Q: The target is a thioesterase domain-containing protein from Eubacteriales, possibly just one domain of it: MKALYERIRSSFDRQNFLALLGAELESVELGRVVISCRRREDLTQQQGFLHGGVVTSIADVTCGYTALTVIPERQEVLTVEFKINLLRPVTGRKIIAAGSVVKAGSSPVITEAEVTDADSGKPAAKMLATMIPAAKKEEPV

The starting nanobody, numbered sequentially along its chain, is: QVQLQESGGGLVQPGGSLRLSCAASGTDLSLYPVGWYRQAPGKERELVASIYSATFMHYAESVEGRFTISRDNVKNTLYLQMNSLKPEDTAMYYCRDWKTDSWGQGTQVTVSS

Predicted structure:
Amino acid sequence: MKALYERIRSSFDRQNFLALLGAELESVELGRVVISCRRREDLTQQQGFLHGGVVTSIADVTCGYTALTVIPERQEVLTVEFKINLLRPVTGRKIIAAGSVVKAGSSPVITEAEVTDADSGKPAAKMLATMIPAAKKEEPV
Amino acid sequence: QVQLQESGGGLVQPGGSLRLSCAASGTDLSLYPVGWYRQAPGKERELVASIYSATFMHYAESVEGRFTISRDNVKNTLYLQMNSLKPEDTAMYYCRDWKTDSWGQGTQVTVSS
Repeated sequence: MKALYERIRSSFDRQNFLALLGAELESVELGRVVISCRRREDLTQQQGFLHGGVVTSIADVTCGYTALTVIPERQEVLTVEFKINLLRPVTGRKIIAAGSVVKAGSSPVITEAEVTDADSGKPAAKMLATMIPAAKKEEPV
Repeated sequence: QVQLQESGGGLVQPGGSLRLSCAASGTDLSLYPVGWYRQAPGKERELVASIYSATFMHYAESVEGRFTISRDNVKNTLYLQMNSLKPEDTAMYYCRDWKTDSWGQGTQVTVSS
């Protein structure tokens, strides 16, 4: 638990883009990562809703880190593909993305994330993602 | 099949306490976010509290500090401890499993003198 948290926290903290968004790592468990992001004026689209790109970015990293929790420590994770459905505009003060493992094998790892508007409790987005393990410190073949 | 059954509602005076339970079968409540919602007559269903992980819960502002959501993974049961109840907490309370988008039948909470 502590080692898993530190692995994910260390990676999360090195992502300048997540710092730019003001994303927060709320929890790390085996097969479940929760990330939140506040809606700020500089993250809104022209109608004042949280930009879909922000929602997508938070969902993506949530899926990736969720996959990383079930991948051996010597490996990293690469996104192969994802699909997101943006279901509802975000007008609340915060989104919360919760990641889950759909299929954990040696390769690929399939994860999903549900993004919720924390104020209304209504789904804002659903992502399904395909992740593959990649050697972190091994030479390319 | 997924089945969710709420219980523990009732009539209580303002300031009182109730503990709601939601027993689940056909789904594992520990694997996905789960939550409690409520619906007062003539209003839309609203989120009350959610568990996103073993250590991260979120509460509606109207109930924060008064309600506590928890779950028992052995019994596969979700709980809502409701303290300092107010008349505006009167509603039908539902549990929801987010993975299957399944709802229980609800349990009525009425707060009145």

A: Every structure here, and every gain, loss or lack of change, is a computed estimate rather than a measurement.

Q: What happens when the binder's tyrosine 52, in CDR2, goes to phenylalanine?

A: The mutation is predicted to be tolerated, and the starting design remains the reference. Tyr52 rests against the target's Val34 and Ile96. Phe52 keeps both, reaches Thr116 and forms a backbone hydrogen bond to Arg32, while neighboring CDR1 trades some contacts. The hydroxyl seems dispensable on this largely nonpolar patch.

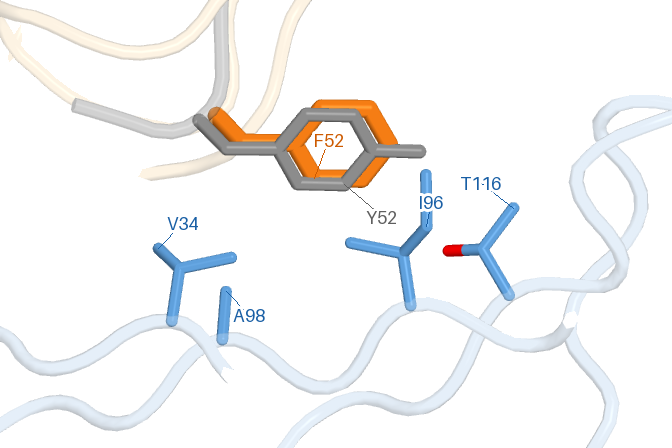
Tyrosine 52 to phenylalanine near Val34, Ile96 and Thr116, with the old side chain gray, the new one orange and target residues blue. In every panel, a dashed line is a polar contact in that particular model; some don't hold up in repeat predictions, and the text doesn't count them.

Q: And alanine 54 to proline, in the same loop?

A: This is computed to be neutral, so the reference stands. Ala54 makes a backbone hydrogen bond to the target's Glu29. Proline, which has no amide hydrogen to donate, leans against Glu29 instead. The binder's Thr55 picks up a hydrogen bond to that glutamate, which may compensate.

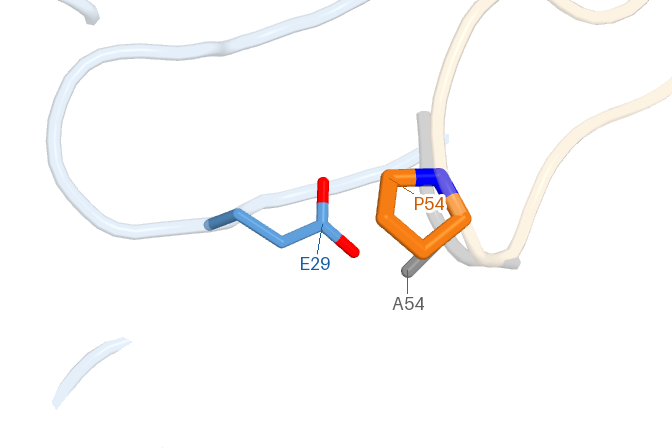
Alanine 54 to proline beside the target's Glu29.

Q: In CDR1, what about tyrosine 32 to methionine?

A: It is predicted to be tolerated, without displacing the reference. Tyr32 lies against the target's Ser100, whereas Met32 meets Glu114. The binder's Glu44 also loses its salt bridge to Lys122, apparently at little net cost.

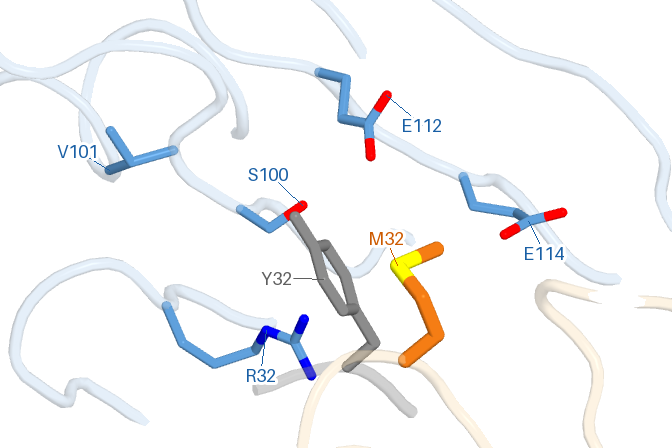
Tyrosine 32 to methionine, with the target's Arg32, Ser100 and Glu114.

Q: How does tyrosine 32 to phenylalanine compare?

A: The computed effect is negligible, and the reference stays. Phe32 gives up Ser100 and only grazes the target's Arg32, while the binder's Pro33 comes away from Ala98. Those starting CDR1 contacts seem to contribute little.

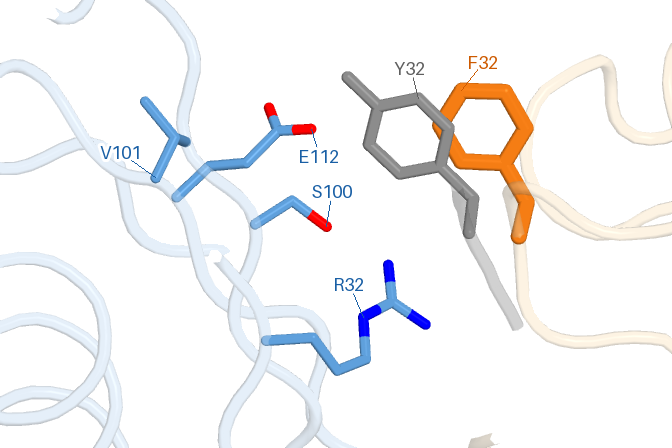
Tyrosine 32 to phenylalanine near the target's Arg32 and Ser100.

Q: Back in CDR2, what does phenylalanine 56 to methionine do?

A: It is predicted to be severely damaging and is dropped. Phe56 covers the target's Glu26, Val34 and Ile96; with methionine, the binder cannot be placed reliably. Both side chains are hydrophobic, so the loss may reflect a need for a flat, rigid ring across these strands.

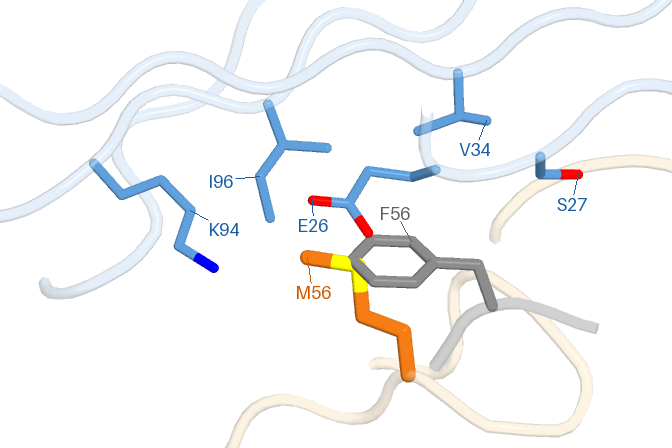
Phenylalanine 56 to methionine among the target's Glu26, Val34 and Ile96.

Q: What comes of tyrosine 32 to threonine?

A: Threonine is predicted to be tolerated, leaving the reference unchanged. As with phenylalanine, the Ser100 contact gives way to a faint brush with the target's Arg32, and the binder's Pro33 leaves Ala98. In this pose, position 32 appears not to need a ring.

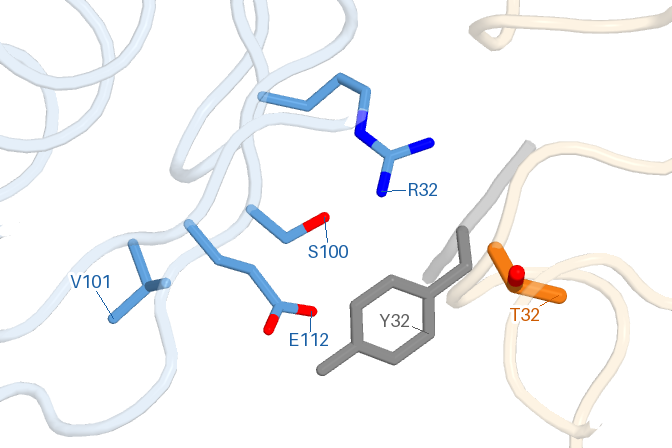
Tyrosine 32 to threonine, shown with the target's Arg32 and Ser100.

Q: And serine 53 to asparagine, in CDR2?

A: That is computed to be unfavorable, and serine stays. Ser53 hydrogen-bonds to the target's Ser27 and Glu29, but the asparagine variant has no dependable modelled arrangement. An amide can form hydrogen bonds too, though its extra length may misplace them here.

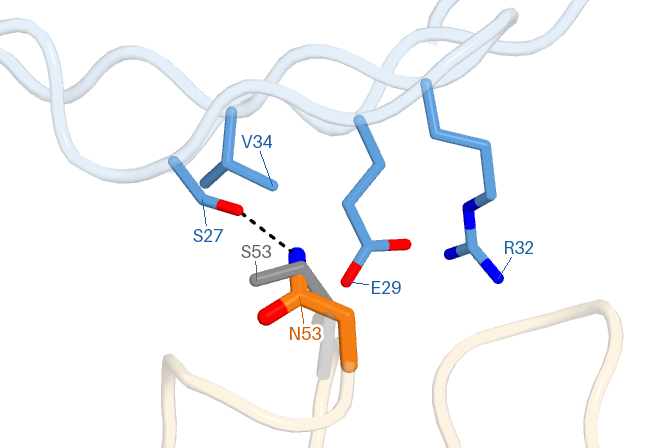
Serine 53 to asparagine beside the target's Ser27 and Glu29.

Q: What about serine 53 to lysine?

A: The mutation is predicted to be highly damaging and is set aside. Lysine could in principle pair with the target's Glu29, yet no trustworthy complex emerges. Its long chain probably cannot stand in for serine's close-range bonds to Ser27 and Glu29.

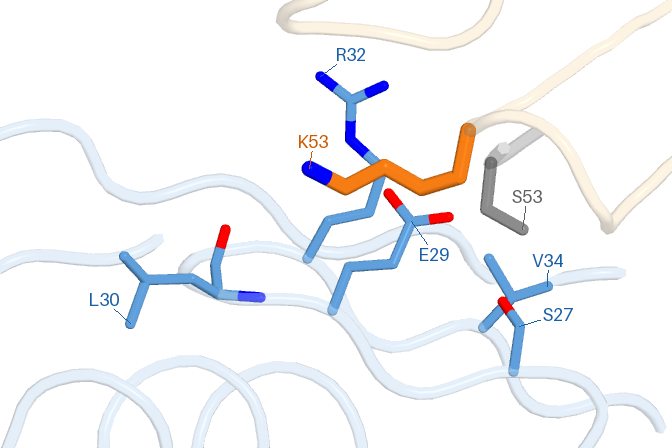
Serine 53 to lysine, laid onto the earlier design's pose near the target's Ser27, Glu29 and Arg32.

Q: And serine 53 to alanine?

A: Alanine is computed to be strongly unfavorable, so the reference holds. The binder's placement again becomes uncertain. Since this mutation simply removes the hydroxyl that serves the target's Ser27 and Glu29, it suggests that small size alone is insufficient.

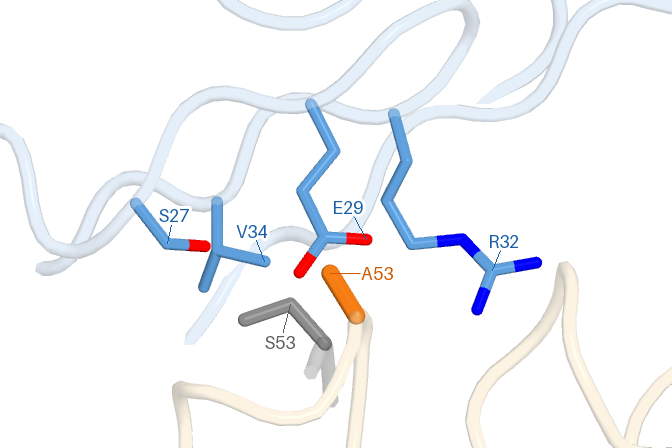
Serine 53 to alanine, overlaid on the earlier design's pose beside the target's Ser27 and Glu29.

Q: How does phenylalanine 56 to valine fare?

A: It is predicted to be very damaging and is not kept. Without the ring over the target's Glu26, Val34 and Ile96, no convincing docking is found. Short, branched valine does as poorly as flexible methionine, implying that shape matters as well as hydrophobicity.

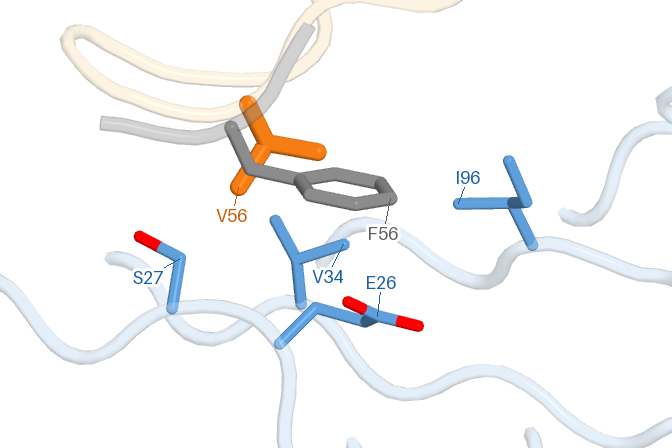
Phenylalanine 56 to valine, with the target's Glu26, Val34 and Ile96.

Q: What does the round with tyrosine 52 to tryptophan show?

A: Tryptophan is predicted to be advantageous, and this design becomes the reference. Trp52 keeps the target's Ile96, exchanges Val34 for Thr116 and makes a backbone hydrogen bond to Arg32. The binder shifts, and in CDR1 Leu31 loses its backbone bond to Arg32, Tyr32 leaves Ser100 and Pro33 leaves Ala98.

Phenylalanine also reaches Thr116 and Arg32 without a gain, so those contacts alone do not explain the result. The broader indole may seat the binder better against the strands.

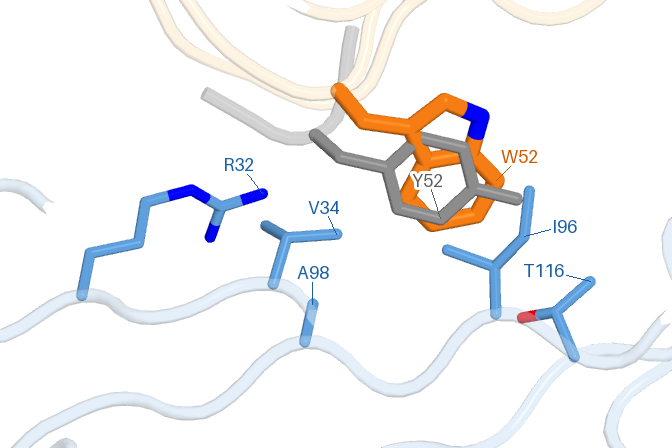
Tyrosine 52 to tryptophan among the target's Arg32, Val34, Ile96 and Thr116.

Q: With Trp52 in place, what about histidine 58 to asparagine, in CDR2?

A: This is computed to be favorable, and Asn58 joins Trp52 in the reference. In the shifted pose, His58 sits against the target's Lys94, Ile96 and Ala118. Asn58 lets go of Ala118, retains Ile96 and hydrogen-bonds to Lys94, while the binder's Trp52 gains contact with Ala98. An amide oxygen is a good acceptor for lysine, which plausibly contributes.

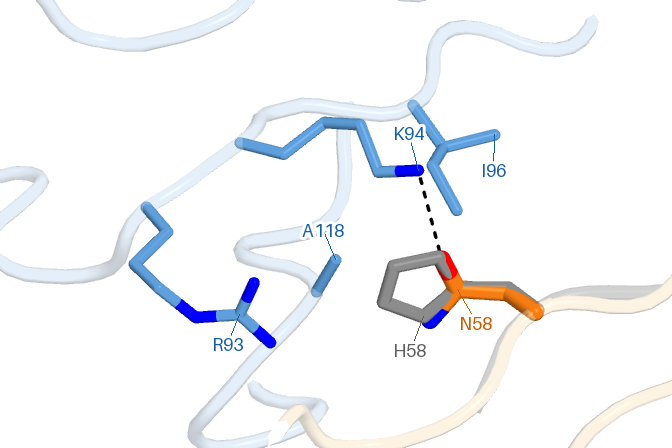
Histidine 58 to asparagine near the target's Lys94, Ile96 and Ala118.

Q: On that reference, what does tyrosine 32 to asparagine do?

A: It is predicted to be severely damaging, and tyrosine is retained. The binder's Tyr32 now lies against the target's Arg32, whereas Asn32 finds no lasting partner. In the framework, Leu47 loses both its contact with Ala118 and its backbone hydrogen bond with Asp119.

Aromatic rings pair well with arginine, so Tyr32 may matter more since the shift. However, the tolerated substitutions belong to the earlier pose, so the effect of the pose cannot be separated from that of asparagine itself.

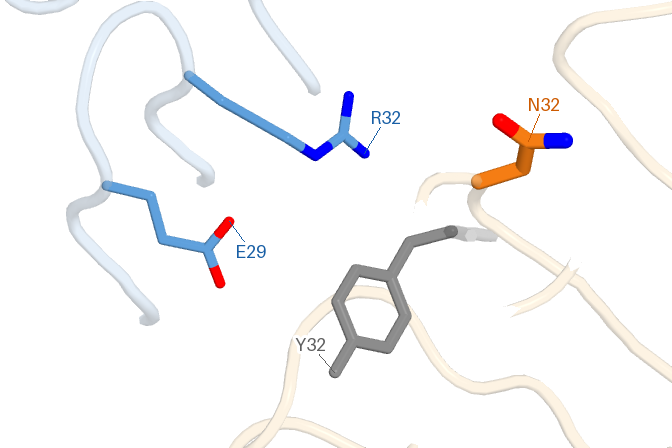
Tyrosine 32 to asparagine beside the target's Glu29 and Arg32.

Q: In CDR3, what about tryptophan 98 to methionine?

A: The mutation is predicted to be advantageous, and the reference takes on Met98. Trp98 only skims the target's Thr116, and Met98 is similarly marginal at Gly121. The binder's Arg96 gains a hydrogen bond to the Gly121 backbone, although Glu44 loses its salt bridge with Lys122 and Leu47 leaves Ala118. Methionine's own contact hardly explains the gain; removing a bulky ring may let Arg96 settle against the target's loop.

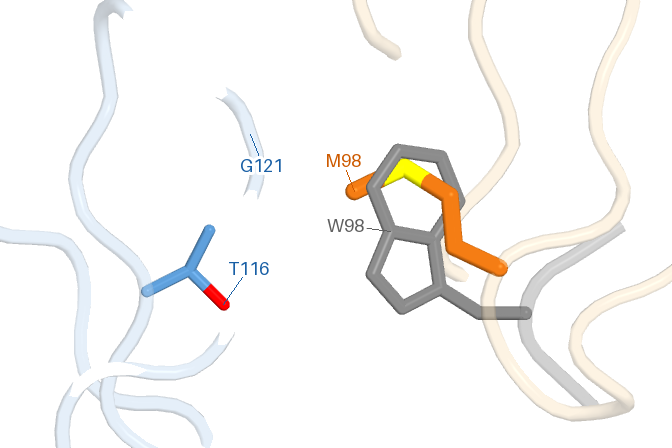
Tryptophan 98 to methionine near the target's Thr116 and Gly121.

Q: And serine 53 to tyrosine?

A: Tyrosine is computed to be strongly unfavorable and is not carried forward. In this reference, Ser53 hydrogen-bonds to the target's Ser27. Tyr53 instead lies against Arg32, Val34, Ala98 and Gly99, bonding to the Gly99 backbone, and the binder's Ala54 regains its backbone bond to Glu29.

Against that, the Ser27 bond goes, as do the backbone bonds from the binder's Trp52 to Arg32 and Leu47 to Asp119. The ring seems to win its contacts by disturbing more valuable ones. All the replacements at 53 fit a need for a hydroxyl close to the backbone.

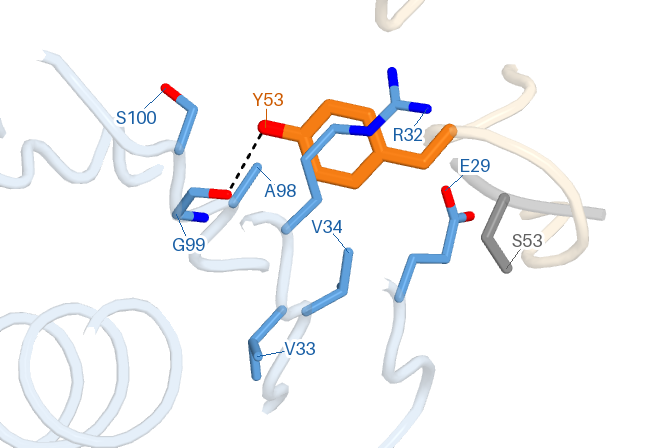
Serine 53 to tyrosine among the target's Arg32, Val34, Ala98 and Gly99.

Q: Which design comes out best overall?

A: The one combining tyrosine 52 to tryptophan, histidine 58 to asparagine and tryptophan 98 to methionine. It is predicted to be far more favorable than the start, with a confidently modelled interface.

Its sequence is: QVQLQESGGGLVQPGGSLRLSCAASGTDLSLYPVGWYRQAPGKERELVASIWSATFMNYAESVEGRFTISRDNVKNTLYLQMNSLKPEDTAMYYCRDMKTDSWGQGTQVTVSS

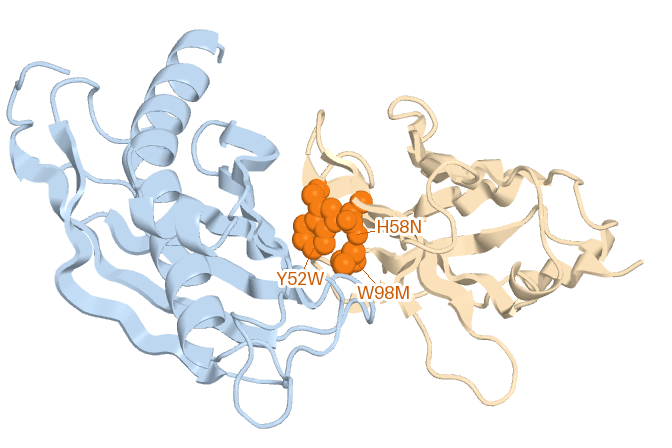
The final complex, with the target pale blue, the binder pale orange and side chains that differ from the start as orange spheres.

Q: What does this target want from a binder?

A: The predictions favor a CDR2 that lays aromatic rings across the target's strands: Trp52 over Ile96, Ala98 and Thr116, with its backbone bonded to Arg32, and Phe56 over Glu26, Val34 and Ile96. Beside them, they favor serine at 53 for the target's Ser27 and a compact hydrogen-bonding amide at 58 for Lys94.

Around that core, the binder's Tyr32 rests on the target's Arg32, and Tyr59 and Glu61 meet Arg93. The binder's Tyr37, Leu47 and Arg96 hold the backbone of the target's loop at Asp119 and Gly121, with methionine preferred to tryptophan at 98.

The predictions argue against enlarging Ser53 or removing its hydroxyl, replacing Phe56 with an aliphatic side chain, and putting asparagine at 32 in the final pose. They also discourage adding contacts at the expense of existing backbone hydrogen bonds without checking how the whole binder settles.